Changing a minibinder against an LGFP repeat protein

The binder covers a stretch of exposed strand and neighbouring loops on an LGFP repeat-containing protein from Cellulosimicrobium, shown here as what may be a single domain. The starting minibinder, 82 residues long, pairs its first strand with that target strand and lays its first helix alongside. All structures and outcomes here are model predictions, and experiments might show otherwise.

Target: ACAQRFERGTLTYRPGTPTVYVIGALHTAWQKEGAESGAFGFPTGAERRSGSHTLQDFERGVLVFTPQATVLRLRTEIAQAWRTNQARLGFPLADEVRVGTDRSQRFERGSVVVRANGSVVISAP

Starting binder: MSSFEFEFTLKEMEEFAEFIAEEVARESGRPPEDATVVMEFSRRGDRKEFTVYISFPGGPPQVIPEEEIAELYERFLRFKRR

Predicted starting complex, target first:
């Protein structure tokens, strides 16, 4: 990853935040979501390594580059729940799915469910 | 090593984005801290291509024309060599 030349990316300079880059697979996924005008908004921090994963925080979520070379999306309430419960839950295994009116996302050691009424249920050991 | 070259290249782009914000804000009579600059870049070999947007509070993002970017870049290079 660090040894490869990147083909393209986006640099954002905004008052009151660090200047950050979005590149590589995270950039591709972010662009598909509509970039700074999309679901995730502007990046709020640089890429960071977390074990075998690479993460980047955005205004309304987290993008996660996995060891399997895929990008998973943690959106809004699920991203917030994960940030405070990462050790319990582990890393996401897949993107969220809709279960009826609920949003559900599976993690290595549990799941997070966002109910239609906005309540967040974390199931983990 | 590639990560060193990568960081150097991105640092130069960061410096240019900051320079653009400062120069355009000054020319517009606005504080530089009010500018938001989004630089979409691509690299193919040694060639760098940029699309640059700038915005200030209360206004829409504006694309900076290519000829203006070229002028800003030449001023940036002179600024760096001082």
């Amino acid at each position: 990853a660090c040894a490869q030349r990147f083909e393209r990316g986006t640099l954002t300079y905004r008052p009151g935040t660090p200047t950050v880059y979005v590149i590589g697979a995270l950039h591709t996924a972010w662009q598909k979501e509509g970039a700074e005008s999309g679901a995730f908004g502007f990046p709020t921090g640089a890429e960071r390594r977390s074990g075998s994963h690479t993460l980047q925080d955005f205004e309304r979520g987290v993008l996660v580059f996995t060891p399997q070379a895929t990008v998973l999306r943690l959106r809004t309430e699920i991203a917030q729940a994960w940030r405070t419960n990462q050790a319990r839950l582990g890393f996401p295994l897949a993107d969220e799915v809709r279960v009826g009116t609920d949003r559900s996302q599976r993690f290595e050691r549990g799941s997070v469910v966002v109910r239609a009424n906005g309540s967040v249920v974390i199931s983990a050991p | 090593m590639s990560s060193f070259e990568f960081e150097f290249t991105l640092k130069e782009m960061e410096e240019f984005a900051e320079f653009i914000a400062e120069e355009v804000a000054r020319e517009s009579g606005r504080p530089p801290e009010d500018a938001t600059v989004v630089m979409e870049f691509s690299r193919r070999g040694d060639r760098k291509e940029f699309t640059v947007y700038i915005s200030f509070p209360g206004g829409p993002p504006q694309v900076i024309p290519e000829e203006e970017i070229a002028e800003l870049y030449e001023r940036f290079l002179r600024f760096k060599r001082r």

We begin with F6→I, in a binder loop that rests against target F6 and I23. Built into the starting design, this change is predicted to preserve binding. The isoleucine makes no lasting contact, so the ring probably contributes little. We keep the original.

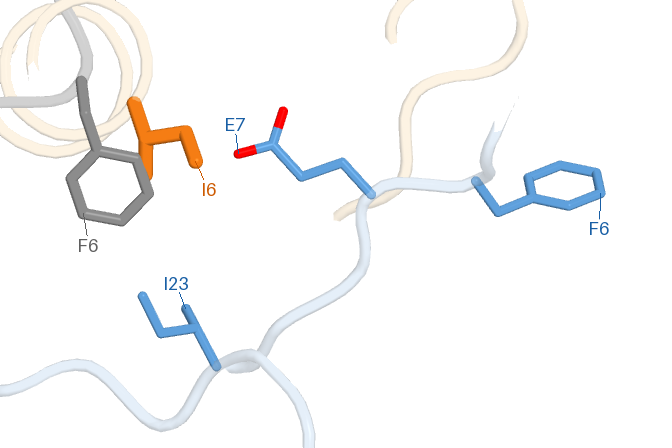
F6→I near target F6, E7 and I23, with the old side chain gray, the new one orange and target residues blue. In every panel, a dashed line is a polar contact in that particular model; the text goes by what most predictions agree on, which may be fewer bonds.

M39→Y alters a strand residue whose backbone hydrogen-bonds to target L11. Put simply, the model has this binder sticking more tightly. The tyrosine keeps that bond and adds packing on L11. The pose shifts: binder L10 and M13 also reach L11, and binder E14 meets target Y13 as binder A21 leaves it. Better burial of the leucine is the likely gain. This becomes the best design so far.

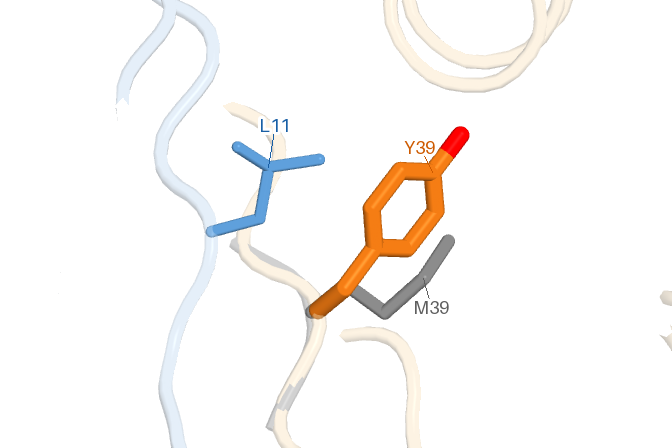
M39→Y beside target L11.

F8→H/Y39→T/E40→D changes a loop residue without steady contacts, the tyrosine on target L11, and a glutamate near target E36. Modelled in complex, this mutant is seemingly a weaker binder. Binder D40 gains a hydrogen bond to target T10, but positions 39 and 10 stop packing on L11, and binder E14 loses its Y13 packing and T19 hydrogen bond. Threonine may be too small to cover the leucine. We discard the mutant.

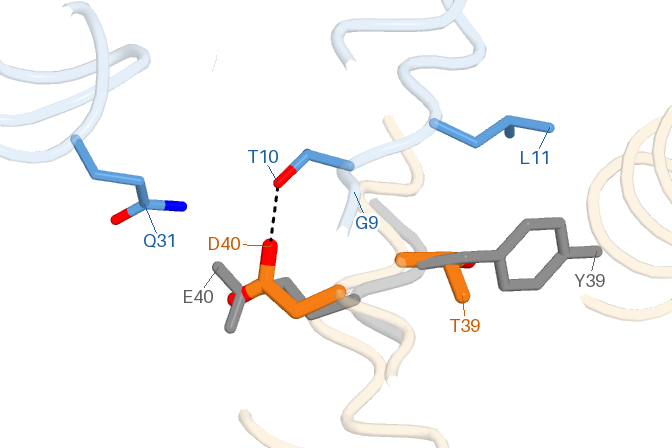
Y39→T and E40→D with target G9, T10, L11 and Q31.

In E14→L/A17→V/F41→T, the original helix residues both touch target Y13, and E14 also hydrogen-bonds to T19. Binder F41 lies against target R8, G9, T10 and Y21. My read on the prediction is probably a large loss in affinity. No reliable pose emerges, so we can only suspect the missing ring, the missing hydrogen bond or crowding by valine.

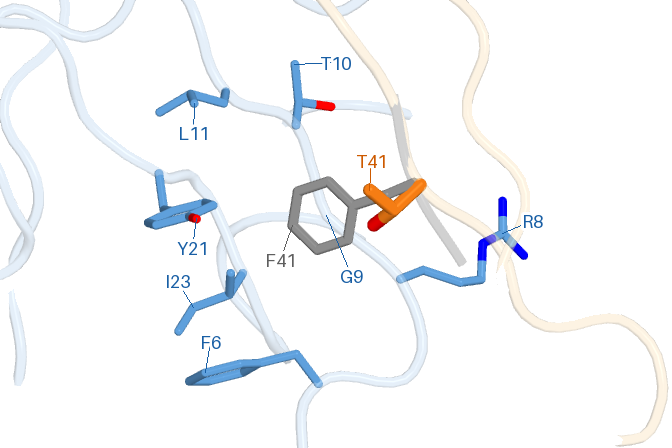
F41→T laid onto the earlier pose, near target F6, R8, G9, T10, L11 and Y21.

E18→D/V37→I changes a helix residue and a strand residue that both pack on target Y13. With these changes, the modelled complex appears far less stable than the best design so far, and its arrangement is uncertain. Aspartate is shorter than glutamate and less suited to helices, which may matter, though the pair does not isolate it.

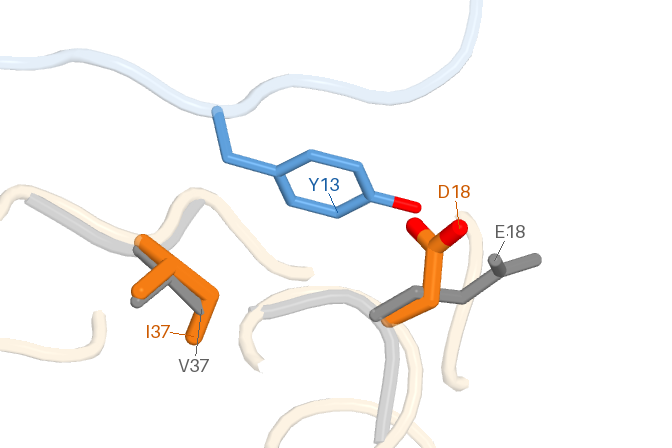
E18→D and V37→I laid onto the earlier pose, beside target Y13.

Next is L10→G/P32→A/V38→I. Binder L10 packs on target L11 and Y21, P32 grazes target P15, and V38 rests on target T12. It would seem that this mutant leaves predicted affinity much lower. The model cannot place it convincingly. Glycine is a plausible cause, since it removes a hydrophobic side chain and tends to destabilize helices.

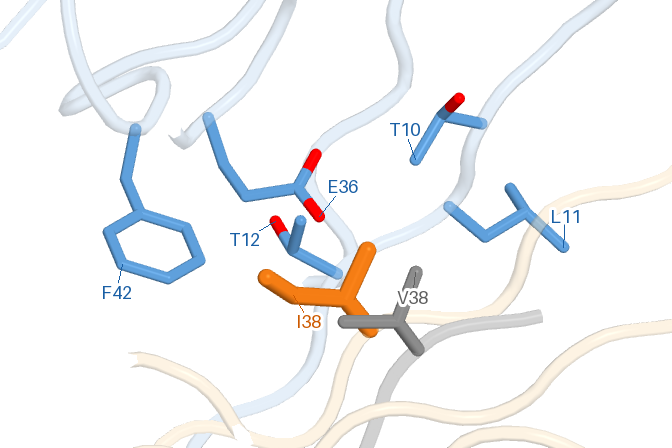
V38→I among target T10, L11, T12, E36 and F42.

F41→Y/R44→Y changes the ring lying over target R8 to T10, along with a strand residue lacking steady contacts. Engineered into the best design so far, the pair greatly loosens predicted binding, leaving no dependable pose. Position 41 may have no room for a hydroxyl, although Y44 could also be responsible.

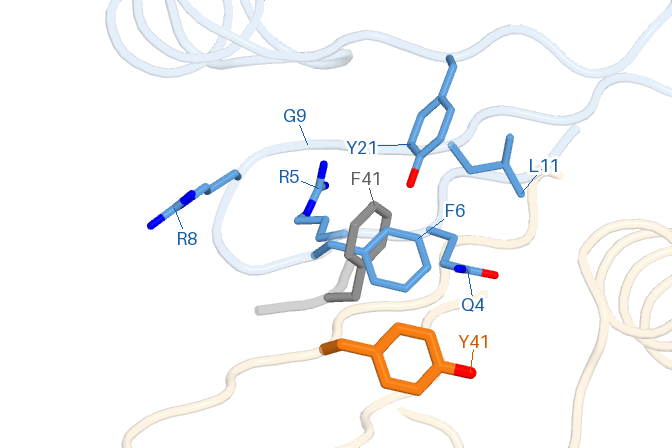
F41→Y with target Q4, R5, F6, R8, G9, L11 and Y21.

E18→Q/E40→D/F41→Q alters the binder's contact with target Y13, its acid near E36, and that same ring. In short, this mutant is expected to stick far less tightly. Its placement is unresolved, but a polar amide is plausibly a poor substitute for a flat hydrophobic face.

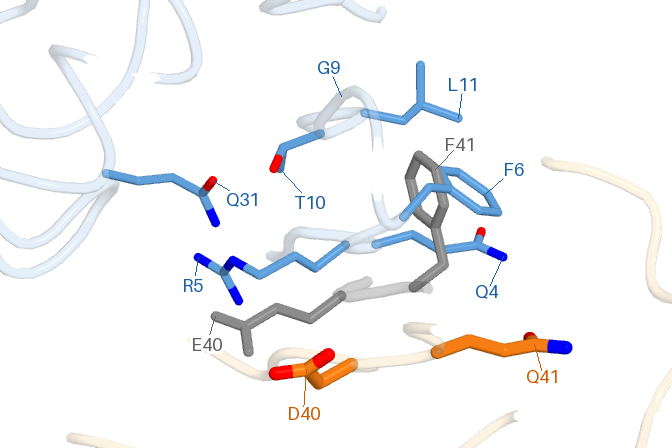
E40→D and F41→Q near target Q4, R5, F6, G9, T10, L11 and Q31.

E33→S/F41→L combines the ring position with a loop residue that only brushes target P15. The modelled mutant is seemingly a much weaker binder, again without a trustworthy pose. Leucine is hydrophobic too, so phenylalanine's shape may matter, though F41 is never changed alone. We carry none of the mutants since M39→Y forward.

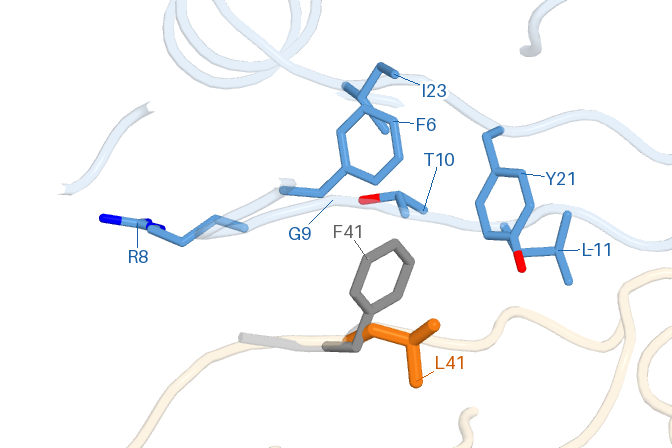
F41→L laid onto the earlier pose, near target F6, R8, G9, T10, L11 and Y21.

M13→L/P61→K changes a helix residue on target L11 and a loop proline with no steady contact. I read the prediction as a probable gain in affinity. Binder L13 still packs on L11, while K61 forms a salt bridge with target E36. The charge pairing is an attractive explanation, but the less flexible leucine could help too. This is now the best design so far.

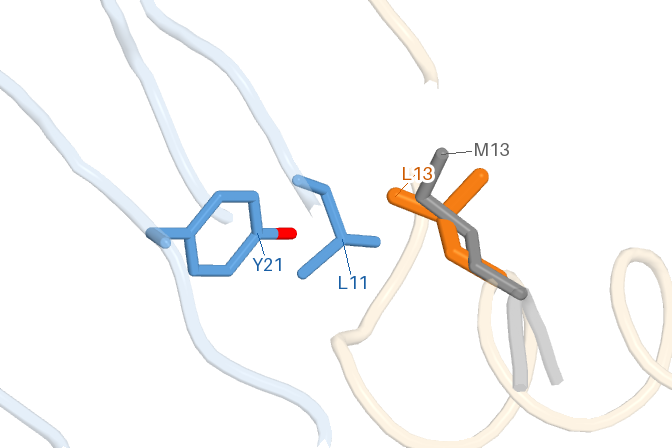
M13→L near target L11 and Y21.

In V37→I/R43→E/R81→A, binder V37 packs on target Y13, R43 packs on target E7 and pairs with its backbone, and R81 has no steady contact. Carrying these changes, the computed complex appears less stable. I37 keeps the valine's contacts, but E43 lets go of E7 and binder L10 leaves target Y21. An acid facing another acid probably frays the strand pairing. We set this mutant aside.

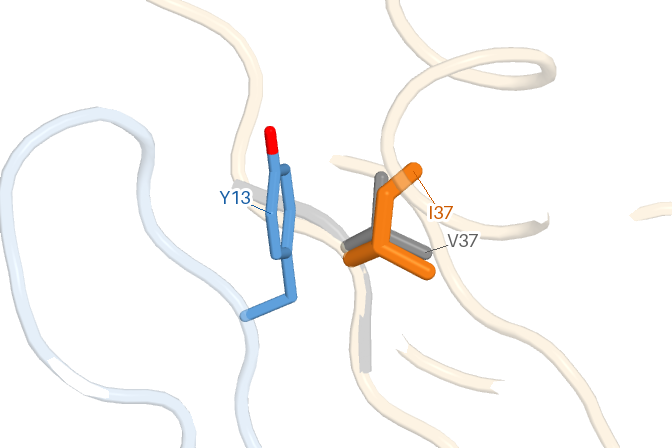
V37→I beside target Y13.

L10→M/E14→G/E18→Q changes helix residues that together cover target L11, Y13, T19 and Y21. It would seem that predicted affinity ends up much lower. With no credible pose, the reason is a guess: glycine cannot make the side-chain hydrogen bond to T19 and may weaken the helix. This mutant is dropped too.

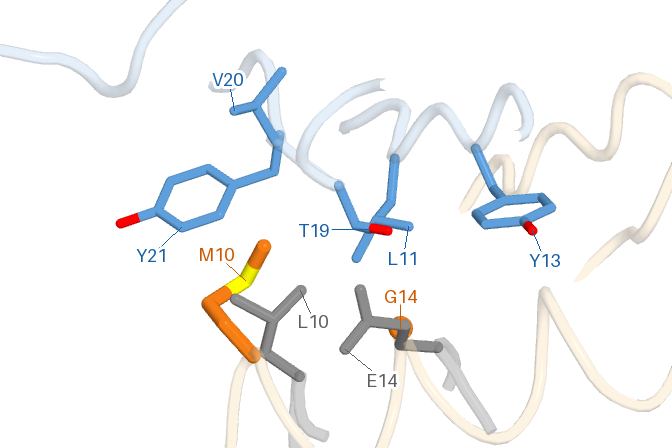
L10→M and E14→G with target L11, Y13, T19, V20 and Y21.

E18→Q/V37→I/S42→E changes residues on target Y13, plus a strand serine that skims target E7 and R8. Introduced into the best design so far, these changes tighten predicted binding. Q18 and I37 keep packing on Y13, and E42 now lies against R8, where opposite charges may help. Q18 and I37 are evidently tolerated here, which points toward their companion changes in the earlier losses. We carry all three forward.

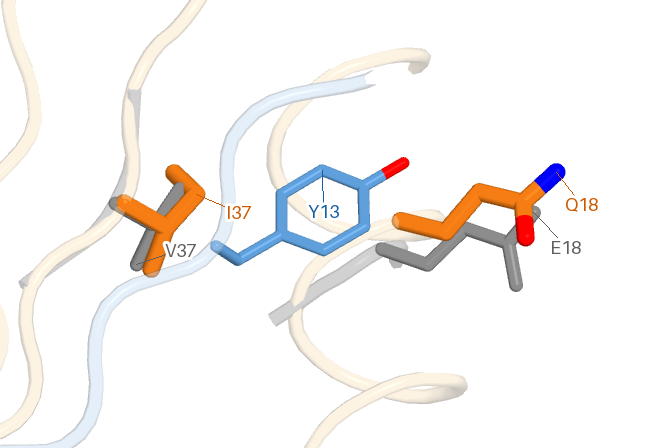
E18→Q and V37→I beside target Y13.

E40→Y/G45→D replaces the acid near target E36 and a loop glycine without steady contacts. Put simply, the binder is predicted to stick less tightly. Y40 removes the like-charge pairing and packs on target H27, so the contacts do not explain the loss. Perhaps the loop needs glycine's flexibility. We keep both original residues.

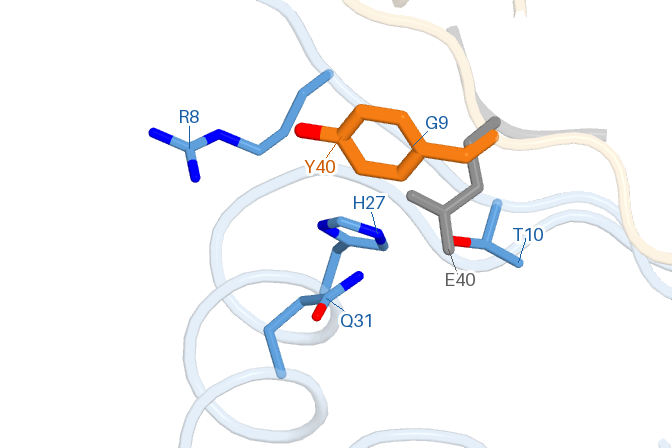
E40→Y with target R8, G9, T10, H27 and Q31.

R82→Q changes the binder's C-terminal residue, which has no steady hold on the target. In the modelled complex, this mutant is seemingly no different as a binder. Glutamine makes no lasting contact either, as suits a position away from the interface. R82 stays.

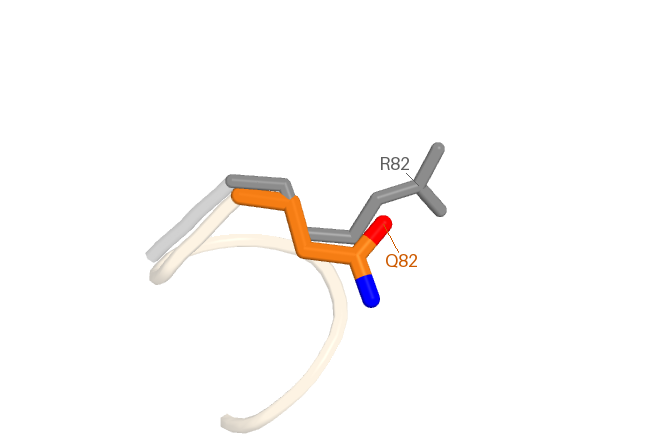
R82→Q, with no target residue close enough to draw.

In L10→M/E14→G/A35→V, binder L10 covers target L11, T19 and Y21, and E14 packs on Y13 and hydrogen-bonds to T19. Binder A35 lightly touches target Y13, R14 and P15. My reading of the model is a probable large drop in affinity. M10 retains only Y21, G14 loses the hydrogen bond and Y13 packing, and V35 remains marginal. The helix has probably lost much of its grip, and we reject the mutant.

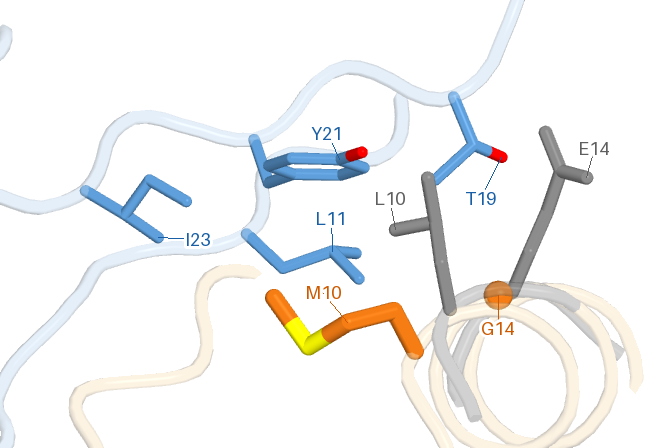
L10→M and E14→G, with the old binder laid onto the new pose, near target L11, T19, Y21 and I23.

The best design overall carries M13→L/E18→Q/V37→I/M39→Y/S42→E/P61→K. It is predicted to bind far better than the start, and the model is confident of its interface.

Final binder: MSSFEFEFTLKELEEFAQFIAEEVARESGRPPEDATIVYEFERRGDRKEFTVYISFPGGPKQVIPEEEIAELYERFLRFKRR

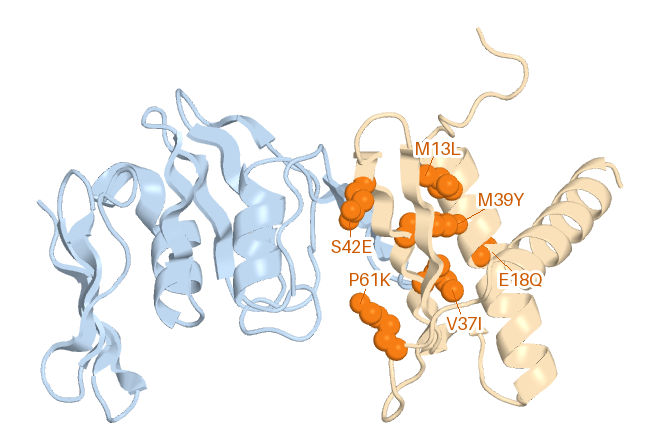
The final complex, target pale blue and binder pale orange, with side chains that differ from the start as orange spheres.

For this target, the predictions favor a binder strand whose positions 37, 39, 41 and 43 pair backbones with target Y13, L11, G9 and E7. They favor hydrophobic cover for target L11, from tyrosine at binder position 39 and leucines at 10 and 13. Target Y13 is met by binder E14, A17, Q18 and I37, with E14 also hydrogen-bonding to T19. Complementary charges appear useful around this core: binder K61 by target E36, E42 by R8, and R43 by E7.

The predictions also favor keeping binder F41, although it shows only its backbone bond in the final model. They argue against glycine at 10 or 14, a small side chain at 39, aspartate at 18 and an acid at 43. These warnings, like the charge preferences, are inferred from mutants with several changes at once.